The target is the NUDIX domain-containing protein from Legionella israelensis (the sequence may be one domain of it), and the binder is a 91-residue minibinder.

Target sequence: MLRFESLIIFATKPKILLQRRPEHYGACPGYTCEFGGKIEIGETPDNALVRELKEELGAIVQMKDVIKLGAITEQMSQHKDLIYTYFWHDRYDTITGCYEGEPVFFECAGDVLDLKKITDALWWLIPRCKDRGLIK
Starting design: MSEEEFAKNGGKAVGFDIDFEKKEIVLLERKRGKKPRRKKLKLSDEQVDLFKLFKEFVSRGFDLDDEEEVKRAKKAAKEVMELIREFIKES

Folding the sequences together gives this model.
Amino acid sequence: MLRFESLIIFATKPKILLQRRPEHYGACPGYTCEFGGKIEIGETPDNALVRELKEELGAIVQMKDVIKLGAITEQMSQHKDLIYTYFWHDRYDTITGCYEGEPVFFECAGDVLDLKKITDALWWLIPRCKDRGLIK
Amino acid sequence: MSEEEFAKNGGKAVGFDIDFEKKEIVLLERKRGKKPRRKKLKLSDEQVDLFKLFKEFVSRGFDLDDEEEVKRAKKAAKEVMELIREFIKES
């Protein structure tokens, strides 16, 4: 079945914000991952992004601060999901917390890519954001 | 996927970019520890029309009451996924 998911990577100046999954999680325990989720029935990918970041971070996302990075599939979900990818700059410091995982901050793309446990989507998101000059 | 299976087989994503003026799709594979792999394909006029329509539907959402709109959007998604599957098989 084809599904839509929103994935996000974002940087508050100058840092990349990701989350670390708790070690007790059933799926990908201890992994560093982006912020995202399922696209609900009748929901656009953009609306899912806004909703999920509000839920996960308390964020107030304005689409003018969002850069669309294209759509992907990933091996982790056996290439069954179509995943819309975004970069968001929290320009106005709207984030209130990190309510599902432990927030982690990185200075540059290399620091993320050197980690042992990252999601497949980060292998797309991080180099793409670096190549476009959105992160160091 | 279990943590052990992910560690062995994870670290791969496949994305795409469409150039509607050139009628081309570029498929890009990023894999842990490997250089990126690219393939450029020409698109038929029918594929260009389908992919433009799909992009528009994603941007403004689906009208669930318009069965032809939903059907065309599903056809476009299926065709993109087929291109990706063929690209994956080649590696």

Nothing here has been tested in the laboratory: the structures and the outcomes alike are model predictions.

## Trial 1: G15V

Problem: G15 sits in the binder's first strand, and the substitution gives it a branched, greasy side chain. Is the G15V variant predicted to bind the target less or more avidly than the best design so far, which is the starting design?

Solution: Less avidly, by prediction, so the starting design stays. G15 lies lightly against the target's A71, I72 and W124, while the model cannot settle where V15 goes. A likely reason is that there is little room for added bulk.

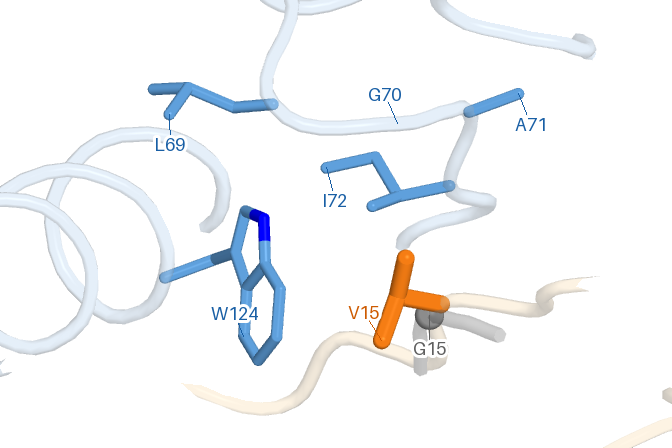
G15V beside target residues L69, G70, A71, I72 and W124, with the old side chain in gray, the new one in orange and the target in blue. The close-ups each come from a single predicted structure, whose polar contacts are dashed; a bond that most other predictions lack is treated as absent in the text.

## Trial 2: I84L

Problem: I84 sits in the binder's third helix. Leucine has the same size and greasiness but a different branching. Does I84L give the target a stronger predicted partner than the best design so far?

Solution: No, an equivalent one is predicted, and the substitution is not kept. I84 packs against the target's T73, and L84 only grazes it. Elsewhere, binder M81 gains a contact with the target's L82 as binder F16 loses one, an exchange that may help explain the level result.

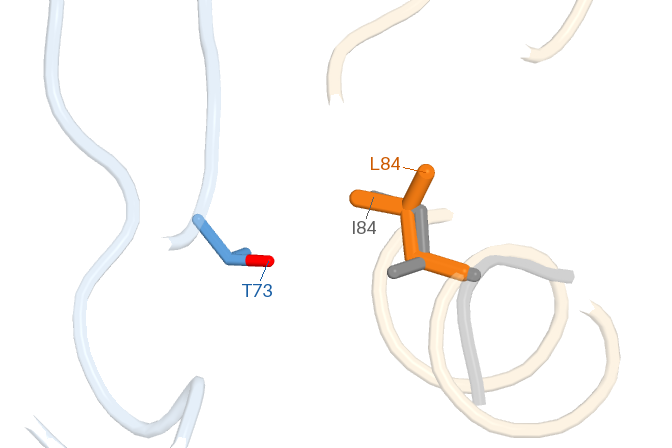
I84L beside target residue T73.

## Trial 3: A13R

Problem: A13, in the binder's first strand, is exchanged for a long, positively charged arginine. Is A13R predicted to disrupt the binder's association with the target?

Solution: Yes, association is predicted to be disrupted, and A13 stays. The small alanine packs against the target's W124; the arginine has no position the model trusts. Its size and charge probably suit this spot poorly.

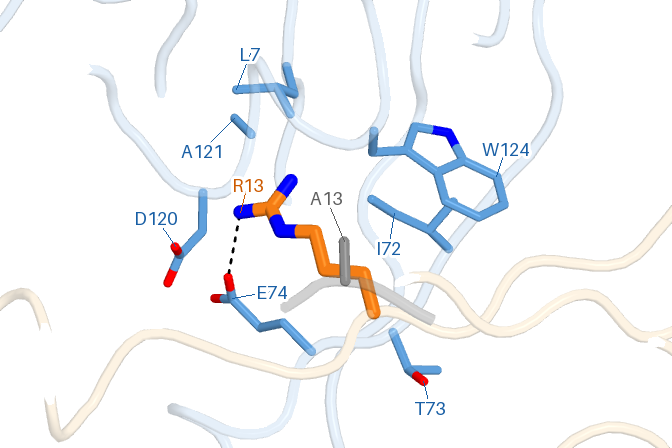
A13R beside target residues including I72, T73, D120 and W124.

## Trial 4: R60K

Problem: R60 lies near the end of the binder's second helix. Lysine keeps the positive charge on a slimmer side chain. Is the R60K variant predicted to bind less or more avidly than the best design so far?

Solution: Equally avidly, by prediction, so R60 stays. Arginine and lysine alike make only slight contact with the target's T44. Binder E3 also gains packing on the target's K117, with no visible benefit. The position probably matters little to binding.

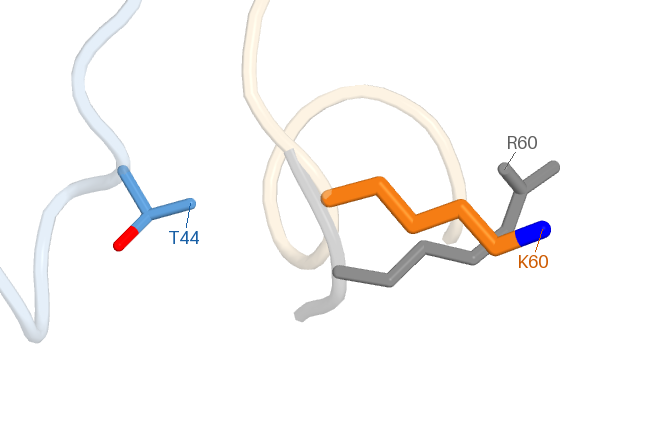
R60K beside target residue T44.

## Trial 5: F16V

Problem: F16 is in the binder's first strand. The substitution trades a large aromatic ring for a small branched side chain. Does F16V give the target a stronger predicted partner than the best design so far?

Solution: Yes, a stronger partner is predicted, and F16V is carried forward. F16 packs on the target's A71 and L82. V16 gives up that packing, but its backbone now hydrogen-bonds with the backbone of A71. The smaller side chain may suit this strand pairing better, though the contacts alone do not prove it.

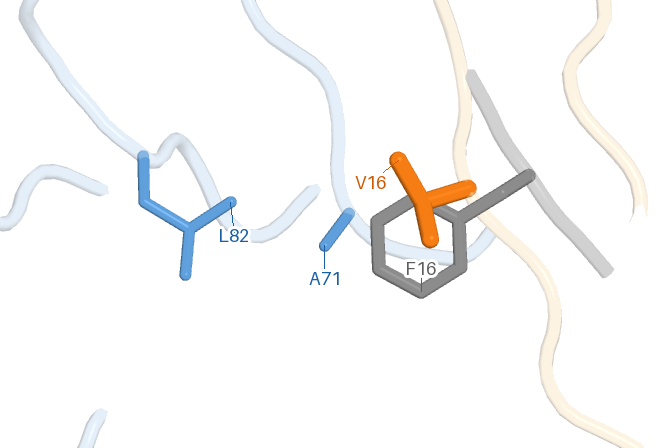
F16V beside target residues A71 and L82.

## Trial 6: L28I

Problem: L28 sits in the binder's second strand, and isoleucine differs from it only in branching. Is L28I predicted to disrupt the binder's association with the target?

Solution: No, association is predicted to be unaffected, and L28 stays. Either side chain packs against the target's W124. Both are greasy and equal in size, which is probably what this aromatic neighbour needs.

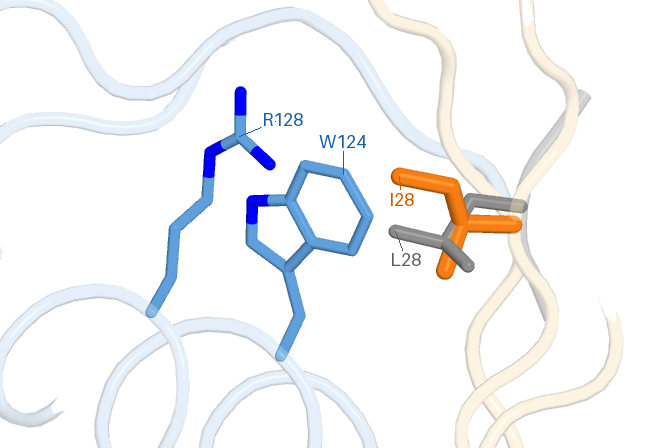
L28I beside target residues W124 and R128.

## Trial 7: R30Y

Problem: R30 is also in the binder's second strand. Tyrosine replaces its positive charge with an aromatic ring. Is the R30Y variant predicted to bind the target less or more avidly than the best design so far?

Solution: Less avidly, by prediction, so R30 stays. R30 packs on the target's W123, W124 and P127 and forms a salt bridge with D131. Y30 keeps all the packing but loses the salt bridge, and that missing charge pairing is the likely cost.

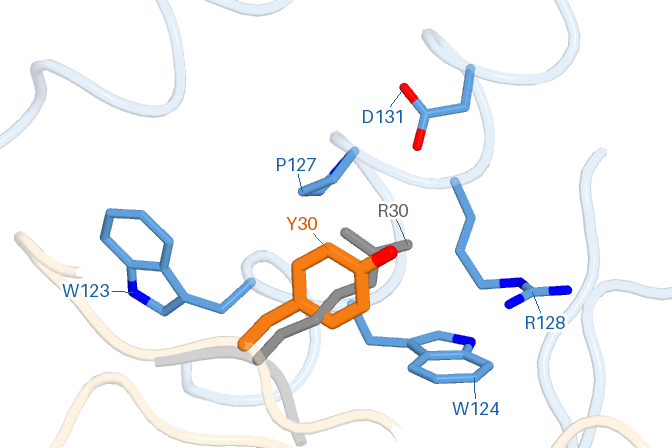
R30Y beside target residues W123, W124, P127, R128 and D131.

## Trial 8: R32N

Problem: R32 sits in a binder loop just after the second strand. Asparagine is polar too, but shorter and uncharged. Does R32N give the target a stronger predicted partner than the best design so far?

Solution: No, a weaker one is predicted, and R32 stays. The arginine side chain hydrogen-bonds to the backbone of the target's L115 and packs on W123. N32 still touches W123 but loses the hydrogen bond, probably because it is too short. A new contact between binder F6 and the target's C28 does not make up for it.

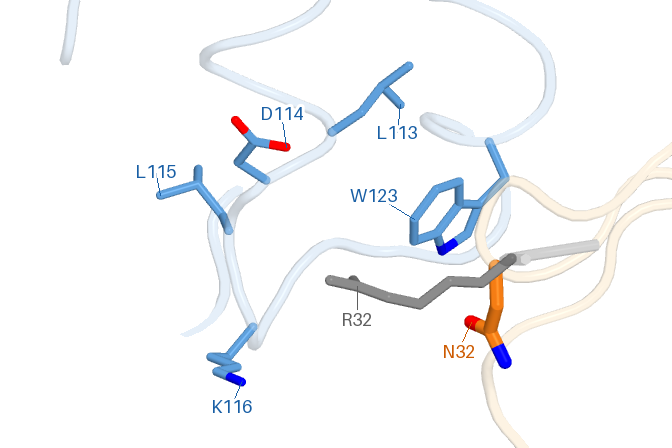
R32N beside target residues L113, D114, L115, K116 and W123.

## Trial 9: R30H

Problem: The binder's R30 is substituted again, this time by histidine, a smaller ring that carries at most a partial positive charge near neutral pH. Is R30H predicted to disrupt the binder's association with the target?

Solution: Yes, association is predicted to be badly disrupted, and R30 stays. As with tyrosine, packing on the target's W123, W124 and P127 survives while the salt bridge with D131 goes, again the likely cost. Binder R32 now hydrogen-bonds to the backbone of the target's K116, without rescuing the design. The contacts do not show why histidine fares worse than tyrosine.

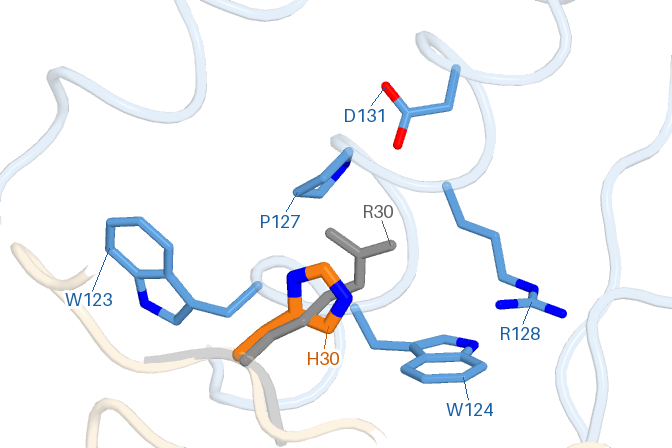
R30H beside target residues W123, W124, P127, R128 and D131.

## Trial 10: R32M

Problem: The binder's loop residue R32 now becomes methionine, which is long and flexible but uncharged. Is the R32M variant predicted to bind the target less or more avidly than the best design so far?

Solution: Far less avidly, by prediction, so R32 stays. M32 still packs on the target's W123, but the hydrogen bond to the backbone of L115 is gone. Methionine cannot replace arginine's hydrogen bonding, which is the probable reason.

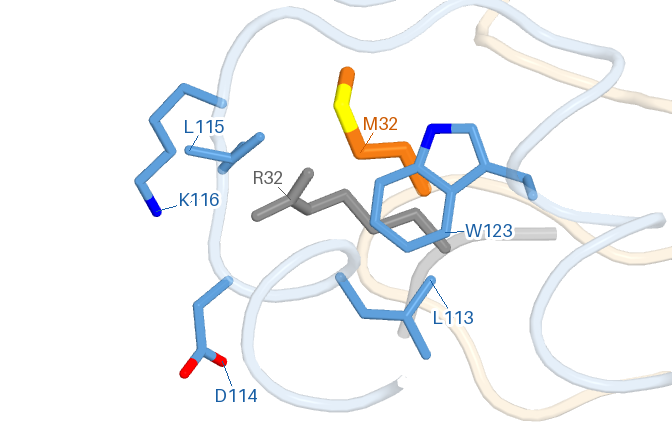
R32M beside target residues L113, D114, L115, K116 and W123.

## Trial 11: I84E

Problem: I84, in the binder's third helix, is exchanged for negatively charged glutamate. Does I84E give the target a stronger predicted partner than the best design so far?

Solution: No, a much weaker one is predicted, and I84 stays. Isoleucine packs on the target's T73, whereas the model finds no reliable placement for E84. A charge probably does not belong at this greasy position, where leucine was tolerated.

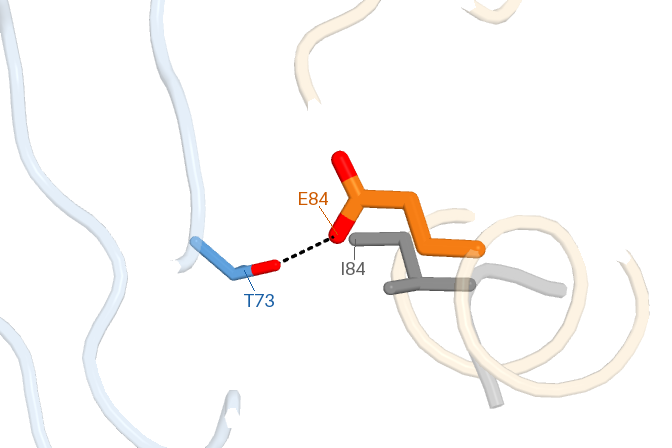
I84E beside target residue T73.

## Trial 12: F62Q

Problem: F62 lies in the binder loop after the second helix. Glutamine replaces its aromatic ring with a polar, flexible side chain. Is F62Q predicted to disrupt the binder's association with the target?

Solution: No, association is predicted to be strongly promoted, and F62Q is carried forward alongside F16V. F62 has no lasting contact with the target, but Q62 packs on L2 and I41. Next to it, binder G61 gains a backbone-to-backbone hydrogen bond with the target's G42. These new contacts plausibly account for the gain.

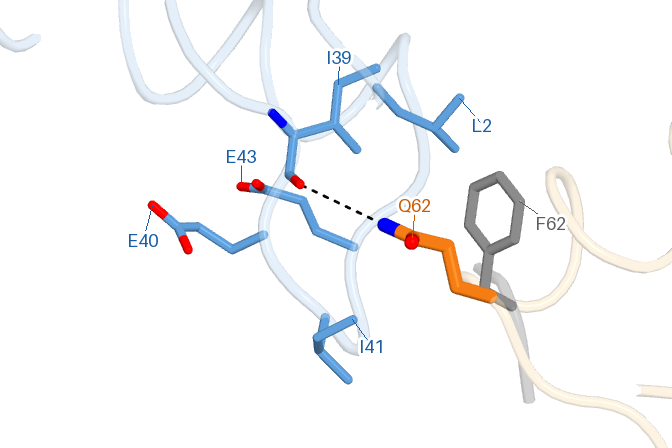
F62Q beside target residues L2, I39, E40, I41 and E43.

## Trial 13: F6Y

Problem: F6 sits in the binder's first helix, and tyrosine adds a hydroxyl group to its ring. Is the F6Y variant predicted to bind the target less or more avidly than the best design so far?

Solution: Equally avidly, by prediction, so F6 stays. F6 has no consistent contact with the target in the current design. Y6 packs on M76 and D120 and hydrogen-bonds to D120, yet the design does not improve, and the contacts do not explain why.

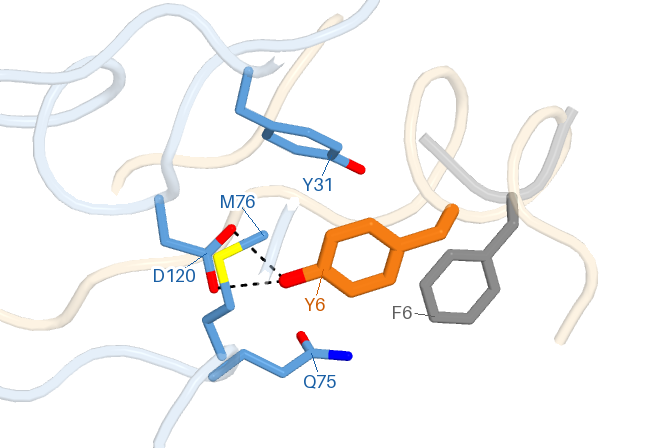
F6Y beside target residues Y31, Q75, M76 and D120.

## Trial 14: M81L

Problem: M81 is in the binder's third helix. Leucine is also greasy, but shorter and stiffer. Does M81L give the target a stronger predicted partner than the best design so far?

Solution: No, an equivalent one is predicted, and M81 stays. M81 packs on the target's T73 and L82; L81 has only light contact with T73, H79 and K80. A greasy side chain of either shape seems to be enough.

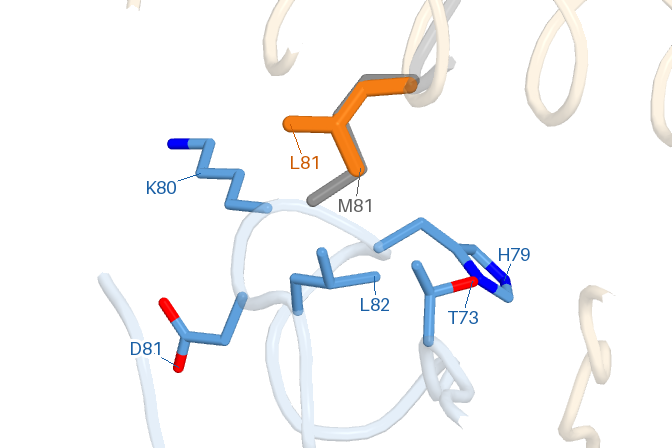
M81L beside target residues T73, H79, K80, D81 and L82.

## Trial 15: S59E

Problem: S59, late in the binder's second helix, is exchanged for a longer, negatively charged glutamate. Is S59E predicted to disrupt the binder's association with the target?

Solution: No, association is predicted to be unaffected, and S59 stays. Both side chains only brush the target's T44, so there is probably little here to win or lose.

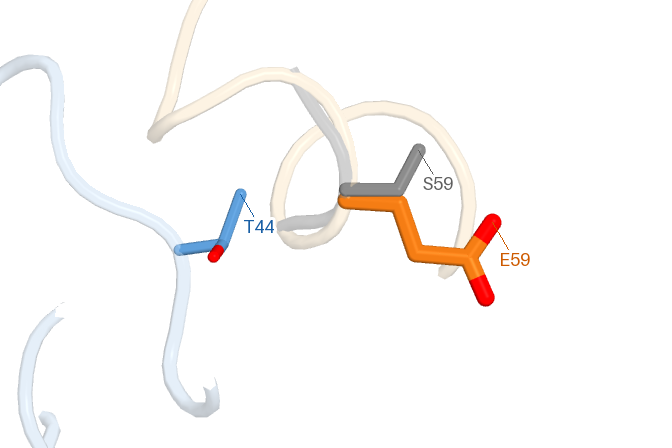
S59E beside target residue T44.

## Trial 16: I88V

Problem: I88 sits near the end of the binder's third helix, and valine is one carbon smaller. Is the I88V variant predicted to bind the target less or more avidly than the best design so far?

Solution: Equally avidly, by prediction, so I88 stays. Both side chains pack on the target's H79, and the small loss of bulk seems not to matter.

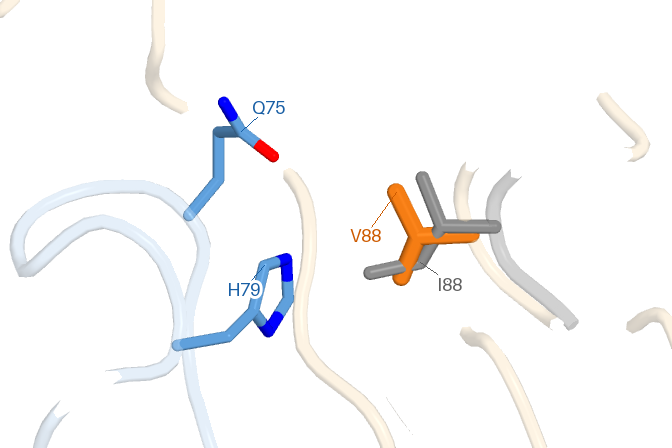
I88V beside target residues Q75 and H79.

## Trial 17: V80I

Problem: V80 is in the binder's third helix, and isoleucine adds one carbon. Does V80I give the target a stronger predicted partner than the best design so far?

Solution: No, an equivalent one is predicted, and V80 stays. Neither side chain has a lasting contact with the target, which fits the unchanged result.

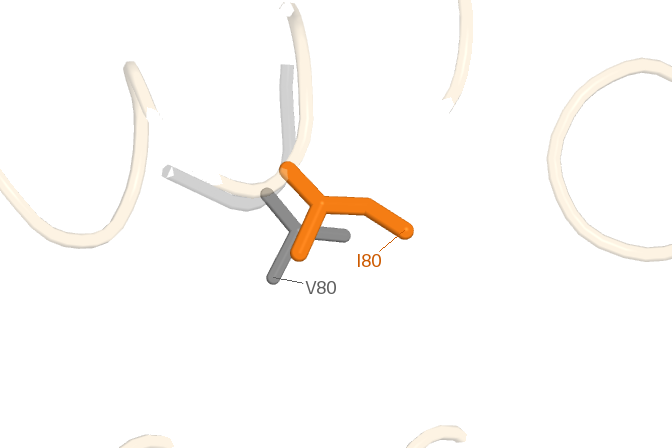
V80I, with no target residue close enough to be drawn.

## Trial 18: K12F

Problem: K12 opens the binder's first strand. Phenylalanine replaces its long charged chain with an aromatic ring. Is K12F predicted to disrupt the binder's association with the target?

Solution: No, association is predicted to be unaffected, and K12 stays. Both residues pack on the target's Q75 and H79, and both keep backbone hydrogen bonds to Q75 and D120. Those backbone bonds do not depend on the side chain's charge, which may be why the exchange is neutral.

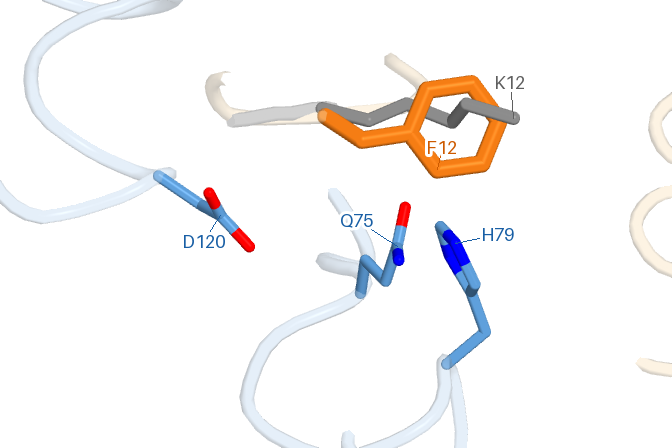
K12F beside target residues Q75, H79 and D120.

## The overall best

The best design overall is F16V/F62Q, predicted to be a far stronger partner than the starting design.

Final sequence: MSEEEFAKNGGKAVGVDIDFEKKEIVLLERKRGKKPRRKKLKLSDEQVDLFKLFKEFVSRGQDLDDEEEVKRAKKAAKEVMELIREFIKES

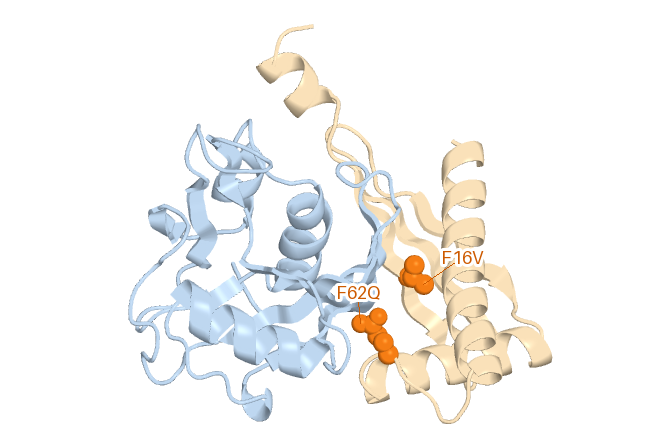
The whole final complex, with the target in pale blue, the binder in pale orange and the side chains that differ from the start as orange spheres.

## What this target wants from a binder

The predictions favor arginine at binder positions 30 and 32. R30 pairs its charge with the target's D131 while lying on W123, W124 and P127; R32 bonds to the backbone of L115. Every replacement tried at either position keeps packing, loses the polar contact and is predicted to be worse.

Along the binder's first strand, the predictions favor small residues at 13 and 15 and valine over phenylalanine at 16, where the backbone pairs with A71. In the loop after the second helix, glutamine is strongly favored over phenylalanine at 62, near L2 and I41.

On the third helix, position 84 accepts isoleucine or leucine but not glutamate. Positions 81 and 88 accept similar greasy side chains, as does 28 on the second strand, against W124. Positions 6, 12, 59, 60 and 80 tolerate the single substitution tried at each.

What to avoid, then, is losing the polar contacts of R30 or R32, crowding the first strand at 13 or 15, or placing a negative charge at 84. Binder residues E3, V14, F54 and V58 also touch the target, but no substitution tests them, so their importance remains open.